Scientist: The target is the ribonuclease VapC from Rhodospirillales. The site spans helices and loops, mixing hydrophobic side chains with arginines.

The target sequence is: MSARIVDASVAVRWFFPEPGREEALGILRSASFLAAPDLIVPEVCNVAWKKVRLGQARPDQAMDISRRLRGFFADLAPSPTIAPRAVEIALEIGHPVYDCFYVALAEQRSLPLTTADRRLAARLAGTAYKGLVQPLGCQPLG

The starting minibinder, 71 residues long, is: MIELKDLFEVEDDEEFIAALEEYIEQFQASENYNKRVLRHQIRAAALFHMLNGEGSSFTEDDLEEILELIQ

This is the structural model for those sequences.
């Protein structure tokens, strides 16, 4: 039973055929609790909108995601409570602040952050935050 | 015996409801029963079913009825 933070890159793979989808579904199928900053909702909605514009999704699918995405999370944390720490991390590591909300929440909750975003994972690997991130597709120690 | 992963693969509404009920009963009888974990698992599987089951008539009202089975 494992609780974890996931970001939009993981959640998007639950609904759309992206590389790594089976690994992302594995998180959904095995997690005891999922958490995220509430900004995950507009991020995933924006991806769904882009998919519709590209003819890769139906408008009703994007609407359904917009209505139901929050229900996948036991803890959908208000971004204002995360923002000061997210900004500190972003300034420290020189990375766009949106991703740092996820890192900040992972720190605050003492939970791992799973991400399919290789750029974020690579950025964090060289920082004090390396221990918070578990790139999607990494196998458990066994 | 139904594993959690199996719930995510059922497309038919009647089969899905039956699978949910069987999983709930099985999990509640297990040594590792935890009501919050079970409710989260059921909610996640049902939301996935509603979002990925084209033509599905399973609703949030149906989900709430299922969740009432969890003691």
């Amino acid at each position: 039973m494992s609780a974890r933070i996931v970001d939009a890159s993981v959640a998007v793979r639950w609904f759309f055929p992206e590389p790594g989808r089976e690994e992302a579904l594995g998180i959904l199928r095995s997690a005891s609790f999922l958490a995220a900053p509430d900004l995950i909702v507009p991020e995933v909605c924006n991806v769904a909108w882009k998919k519709v514009r590209l003819g890769q999704a139906r408008p009703d699918q994007a609407m359904d995601i917009s209505r139901r995405l929050r229900g996948f999370f036991a803890d959908l944390a208000p971004s204002p409570t995360i923002a000061p720490r997210a900004v500190e991390i972003a300034l420290e590591i020189g990375h766009p602040v949106y991703d740092c909300f996820y890192v900040a929440l992972a720190e605050q909750r003492s939970l791992p952050l799973t991400t399919a975003d290789r750029r974020l994972a690579a950025r964090l690997a060289g920082t004090a935050y390396k221990g918070l991130v578990q790139p999607l597709g990494c196998q458990p120690l066994g | 015996m139904i594993e959690l992963k199996d719930l995510f693969e059922v497309e038919d509404d009647e089969e899905f409801i039956a699978a949910l009920e069987e999983y709930i009963e099985q999990f509640q009888a297990s040594e590792n029963y935890n009501k919050r974990v079970l409710r989260h698992q059921i909610r996640a599987a049902a939301l996935f079913h509603m979002l990925n089951g084209e033509g599905s008539s399973f609703t949030e009202d149906d989900l709430e009825e299922i969740l009432e089975l969890i003691q």

Colleague: Every structure and binding outcome here is a computed prediction, with no assay behind it. The starting design, our first baseline, has no reliable placement on the target.

Scientist: So the old residues have no contacts to go by. Would I regret ordering V10->I + H40->W + G55->D?

Colleague: Not really; predicted binding is about the same. With two loop substitutions and a larger ring on helix 3, the binder still finds no clear position. The baseline stays.

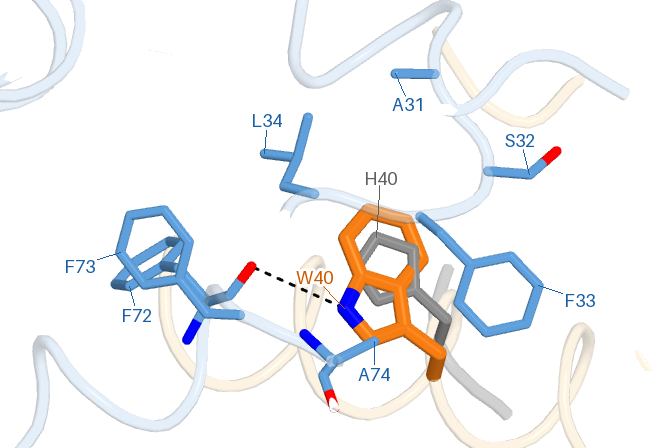
H40->W near target F33, F72 and A74, with the old side chain gray, the new one orange and target residues blue. These views use one predicted model apiece and draw its polar contacts as dashes; only those that persist from model to model count as bonds in the text.

Scientist: Does L51->M + N52->M, at helix 3 positions with no defined partners, reduce binding?

Colleague: No, it increases predicted binding and becomes the baseline. The binder now docks, with M51 nestled among target F15, D64, I65, R68 and F72, and M52 grazing target W14 and R21. Flexible methionine may mold to this patch, though either substitution could contribute.

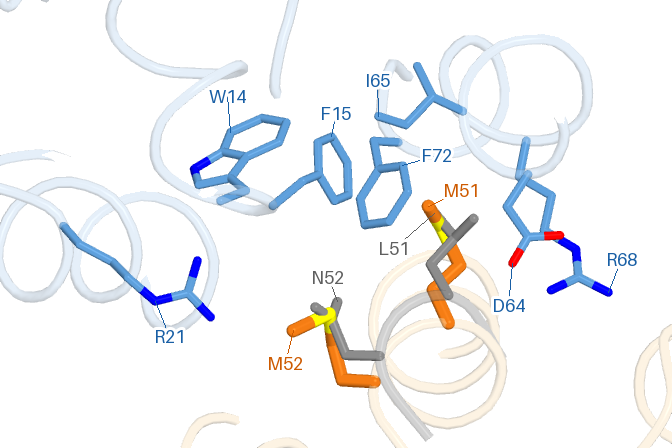
L51->M + N52->M beside target W14, F15, R21, I65, R68 and F72.

Scientist: E60, on helix 4, forms a salt bridge with target R68. Does E60->F make the binder weaker?

Colleague: Yes, weaker in the prediction, and its placement becomes uncertain. Phenylalanine cannot replace the charge pairing, which probably explains it. E60 stays.

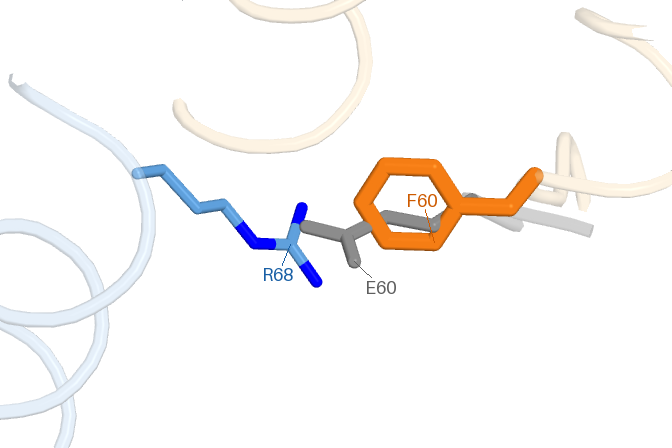
E60->F beside target R68.

Scientist: On helix 3, R36 rests against target F33, and L47 against target R68, G71 and F72. Does R36->Y + L47->A bind better or worse than the baseline?

Colleague: Worse; predicted binding drops, so neither is kept. No dependable arrangement remains. Alanine may leave a gap where leucine sat, but losing the arginine could also matter.

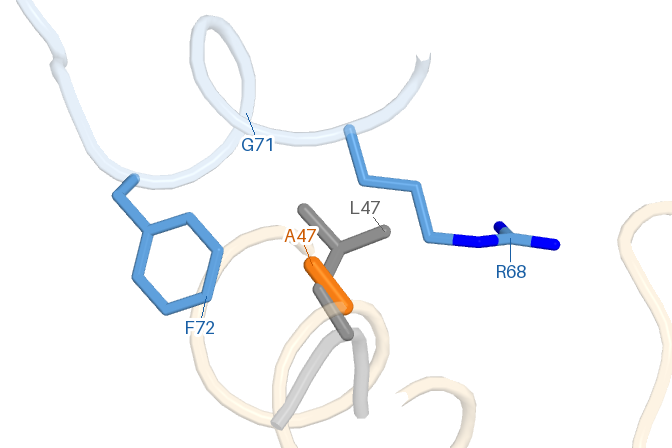
L47->A beside target R68, G71 and F72.

Scientist: Along that helix, R36 meets target F33, A44 brushes target F72, and M50 leans on target R68. Is R36->W + A44->G + M50->D harmful or helpful?

Colleague: Very harmful, as modelled, and the baseline stands. The binder loses its defined position. Glycine and aspartate both tend to destabilize helices, although no single substitution can be blamed.

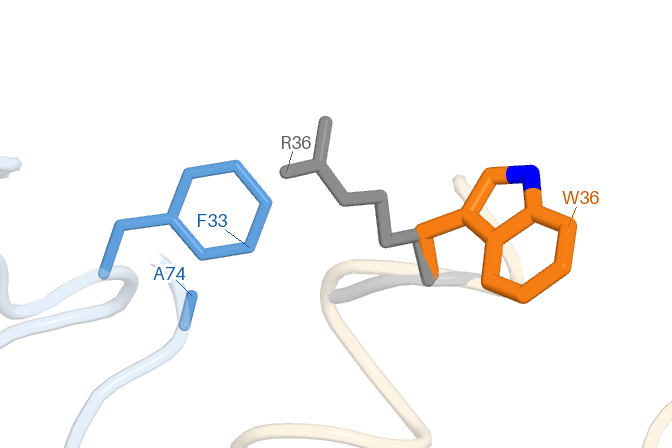
R36->W near target F33 and A74.

Scientist: M50->I alone, at that contact with target R68, would impair recognition. True?

Colleague: Not true; recognition is predicted to improve, and I50 joins the baseline. It only skims target R68, so the contacts don't explain the gain.

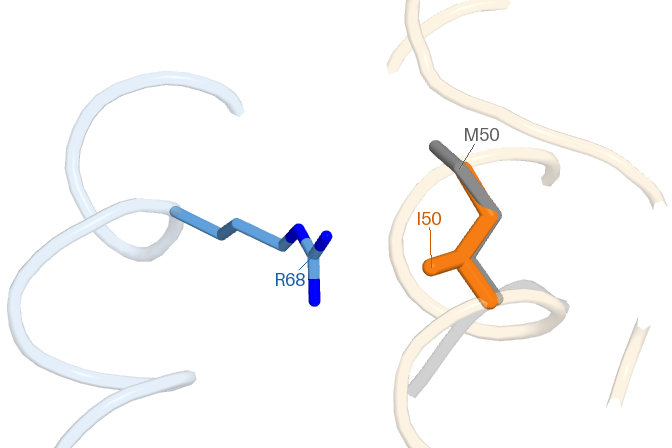
M50->I beside target R68.

Scientist: L4, on helix 1, touches target R29, while L47 covers target R68, G71 and F72. Would I regret ordering L4->Q + L47->F?

Colleague: Probably; predicted binding gets worse, so both leucines stay. F47 keeps the same partners, but Q4 has no lasting contact. Binder K5 lets go of target R29, binder D6 forms a salt bridge with it, and binder H40 reaches target L34. Those gains may not offset the helix 1 losses or the bulkier ring.

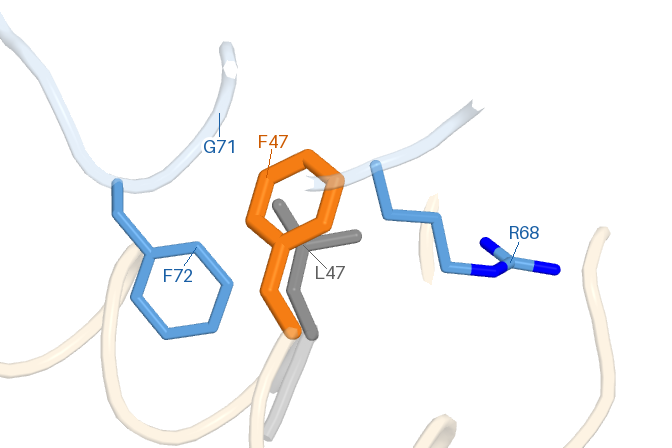
L47->F beside target R68, G71 and F72.

Scientist: Does L47->W alone, facing those same three target residues, reduce binding?

Colleague: Yes, predicted binding falls sharply, with no convincing docked position. L47 stays. Together with the alanine and phenylalanine variants, this suggests a space suited to a medium-sized hydrophobic side chain.

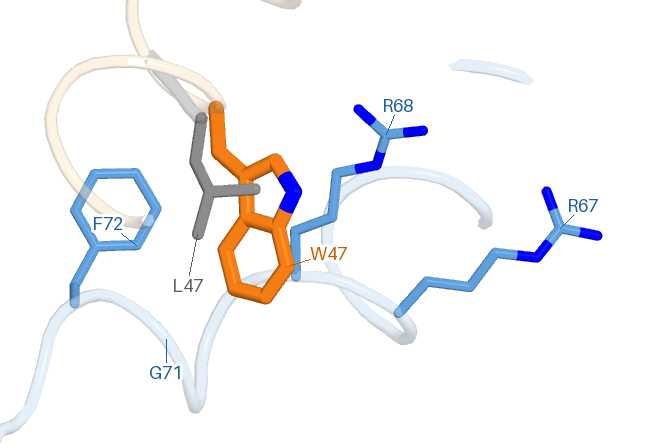
L47->W near target R67, R68, G71 and F72.

Scientist: Its neighbor F48 lies against target L25, L28 and F72. Does F48->L make the binder weaker?

Colleague: Yes, it is expected to be weaker, so F48 remains. Leucine reaches only target F72; the larger ring apparently spans this hydrophobic patch better.

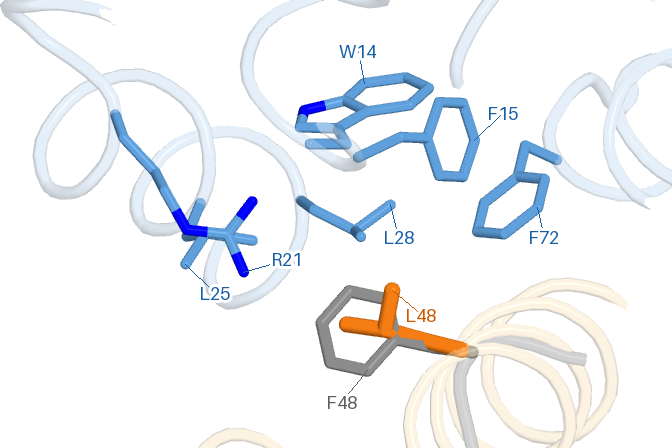
F48->L near target L25, L28 and F72.

Scientist: Does L4->K + V10->I + E68->K bind better or worse? L4 touches target R29, while the binder's loop residue V10 and helix 4 residue E68 have no regular partners.

Colleague: Better; predicted binding improves, and all three carry forward. K4 hydrogen-bonds to the backbone of target L28, R29 and A31, while binder I10 and K68 stay unengaged. Binder R36 and Q41 gain hydrogen bonds to the backbone of target A74 and S32, respectively, and A44 settles onto target F72. Lysine's amine plausibly suits exposed carbonyls at the end of a target helix, though its effect isn't isolated.

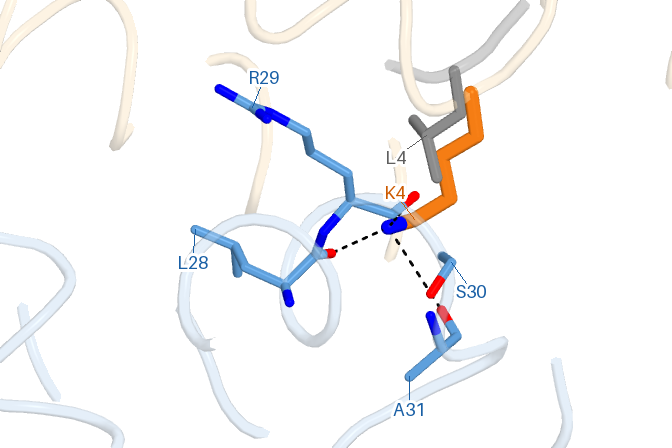
L4->K beside target L28, R29, S30 and A31.

Scientist: E9, on helix 1, grazes target R29, and M51 sits among target F15, D64, I65, R68 and F72. Is E9->D + M51->L harmful or helpful?

Colleague: Harmful in the prediction, so neither is adopted. D9 forms a salt bridge with target R29, and L51 keeps methionine's partners. Binder I50 presses closer to target R68, while A44 leaves target F72. Branched leucine may shift helix 3, but the contacts don't settle the cause.

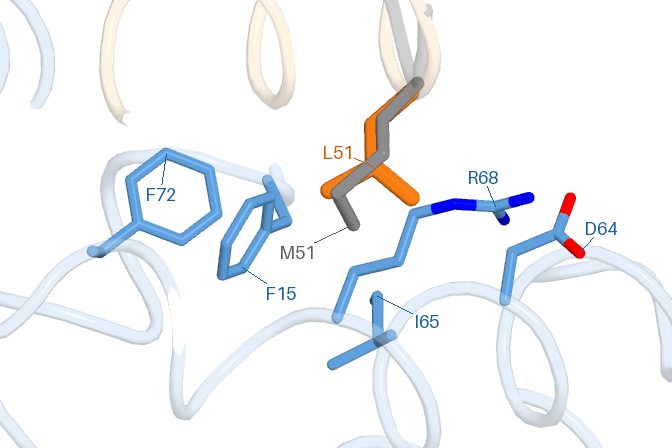
M51->L among target F15, D64, I65, R68 and F72.

Scientist: H40 contacts target F33, F72, F73 and A74, and M51 occupies that same pocket. H40->V + M51->Y would impair recognition. True?

Colleague: True, predicted recognition suffers badly, and the baseline holds. The binder no longer docks reliably. Tyrosine may crowd the pocket, and valine's side chain cannot hydrogen-bond to the target loop; either could matter.

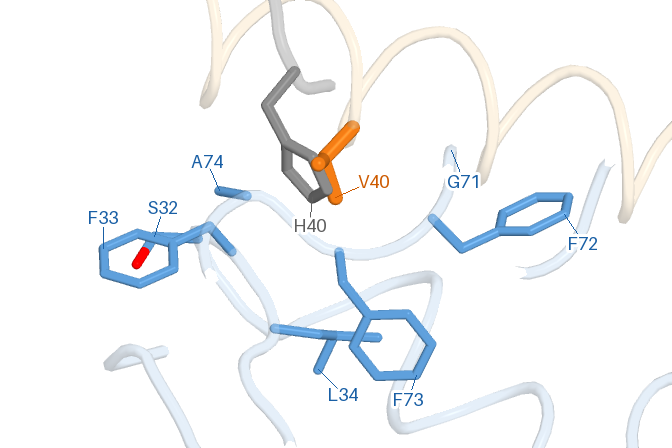
H40->V near target F33, F72, F73 and A74.

Scientist: Would I regret ordering H40->N alone, given those histidine contacts?

Colleague: No, it improves predicted binding and enters the baseline. N40 hydrogen-bonds to the backbone of target G71 and F73 while still touching A74. Its small amide seems to suit that backbone better than a ring does.

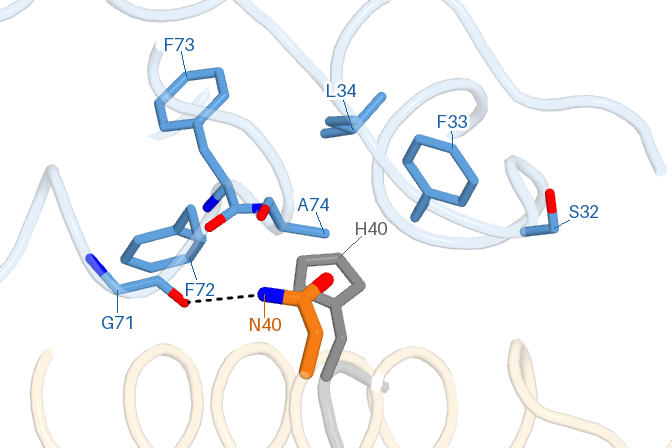
H40->N near target G71, F73 and A74.

Scientist: F27, on helix 2, has no persistent target contact, and V37, on helix 3, brushes target S32 and F33. Does F27->Q + V37->I reduce binding?

Colleague: No, computed binding increases, and both are kept. I37 sits more firmly against target F33, perhaps through its extra carbon. Q27 has no steady partner, but could contribute indirectly.

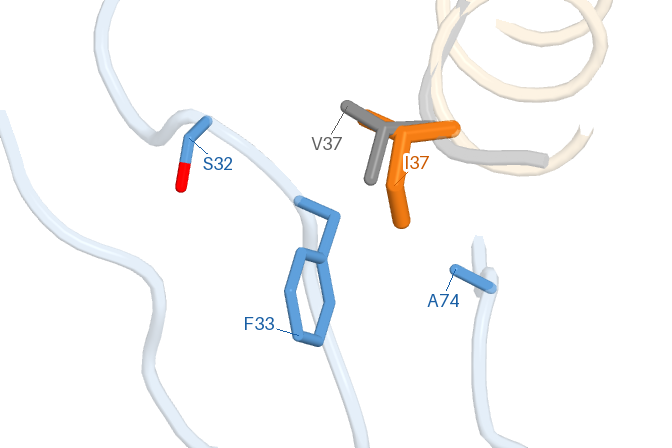
V37->I near target S32, F33 and A74.

Scientist: Does M51->V, in the pocket of target F15, D64, I65, R68 and F72, make the binder weaker?

Colleague: Yes, far weaker as modelled, so M51 stays. Valine loses target F72, although binder I50 draws closer to target R68. It is probably too short to fill the pocket, and it favors helices less than methionine does.

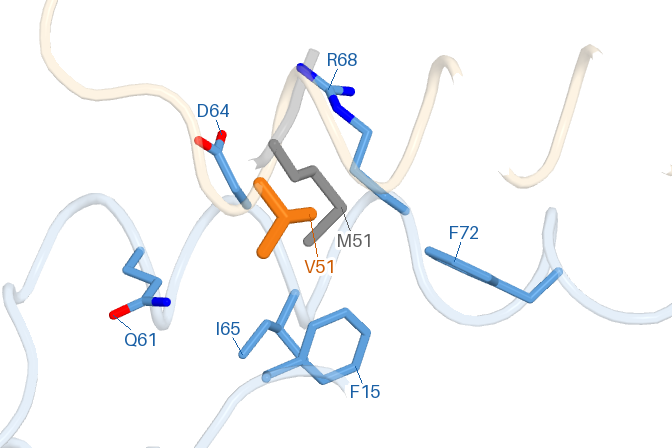
M51->V among target F15, D64, I65, R68 and F72.

Scientist: K4 hydrogen-bonds to the backbone of target L28, R29 and A31. Does K4->Y bind better or worse?

Colleague: Much worse; predicted binding drops steeply, and K4 is retained. Tyrosine lies against target R29 without those bonds. Binder I37 also loses target F33, and N40 its bonds to target G71 and F73, suggesting that lysine helps position the wider interface.

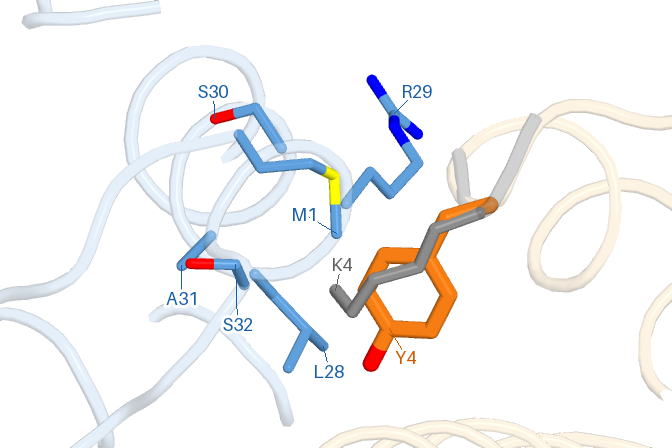
K4->Y beside target L28, R29 and A31.

Scientist: Is K4->Y + E9->A + M51->L harmful or helpful? In the baseline, K4 holds that backbone, E9 forms a salt bridge with target R29, and M51 fills its pocket.

Colleague: Strongly harmful in the prediction, so none is kept. Y4 again rests on target R29, with the same losses at binder I37 and N40. A9 gives up the salt bridge, while L51 keeps the pocket contacts. Since tyrosine alone causes a large drop, the others' share is unclear.

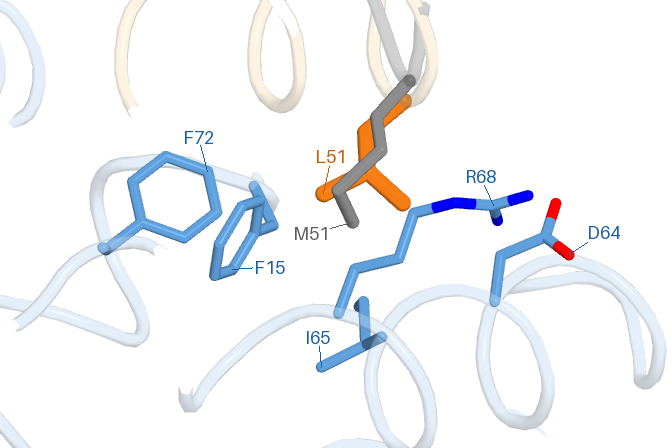
M51->L with target F15, D64, I65, R68 and F72.

Scientist: I50 skims target R68, M51 is in its pocket, and M52 rests on target F15. I50->M + M51->L + M52->N would impair recognition. True?

Colleague: True, predicted recognition is greatly impaired, and the baseline is unchanged. M50 still skims target R68, but L51 loses target I65, and N52 trades target F15 for a faint touch on R21. Binder R43 also leaves target G71. Restoring these starting residues probably loosens the hydrophobic fit.

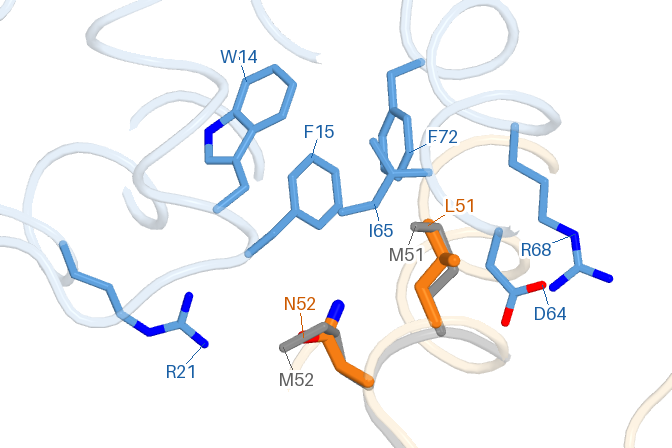
M51->L + M52->N near target F15, R21, I65, R68 and F72.

Scientist: Which design comes out best overall?

Colleague: The one carrying L4->K + V10->I + F27->Q + V37->I + H40->N + M50->I + L51->M + N52->M + E68->K, predicted to bind far better than the start, with a confidently modelled interface.

Its sequence is: MIEKKDLFEIEDDEEFIAALEEYIEQQQASENYNKRILRNQIRAAALFHIMMGEGSSFTEDDLEEILKLIQ

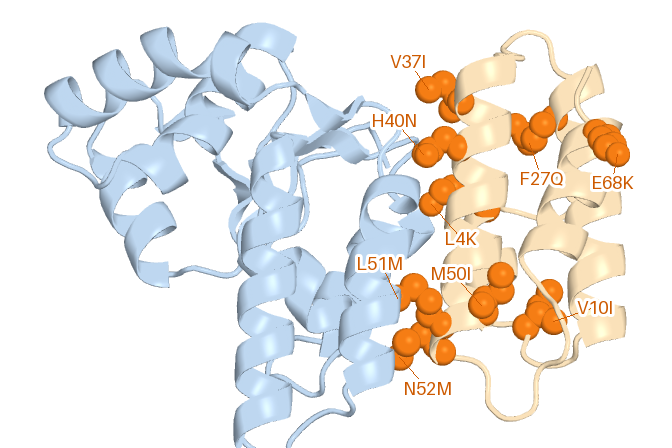
The final complex, with the target pale blue, the binder pale orange and side chains that differ from the start as orange spheres.

Scientist: What does this target want from a binder?

Colleague: The predictions favor a closely fitted hydrophobic face on helix 3: flexible methionine at 51 between target F15, I65 and F72, medium-sized leucine at 47, and an aromatic ring at 48 reaching target L25 and L28. Binder I37 and M52 extend that face to target F33 and F15, and isoleucine is preferred to methionine at 50.

Around it, they favor side chains that hydrogen-bond to the target's backbone, especially lysine at 4 and asparagine at 40, supported by R36 and Q41. Glutamates at binder positions 9 and 60 pair with target R29 and R68. They argue against bulky rings at 4 or 47, shrinking 48 or 51, and replacing the acid at 60 with a hydrophobic ring.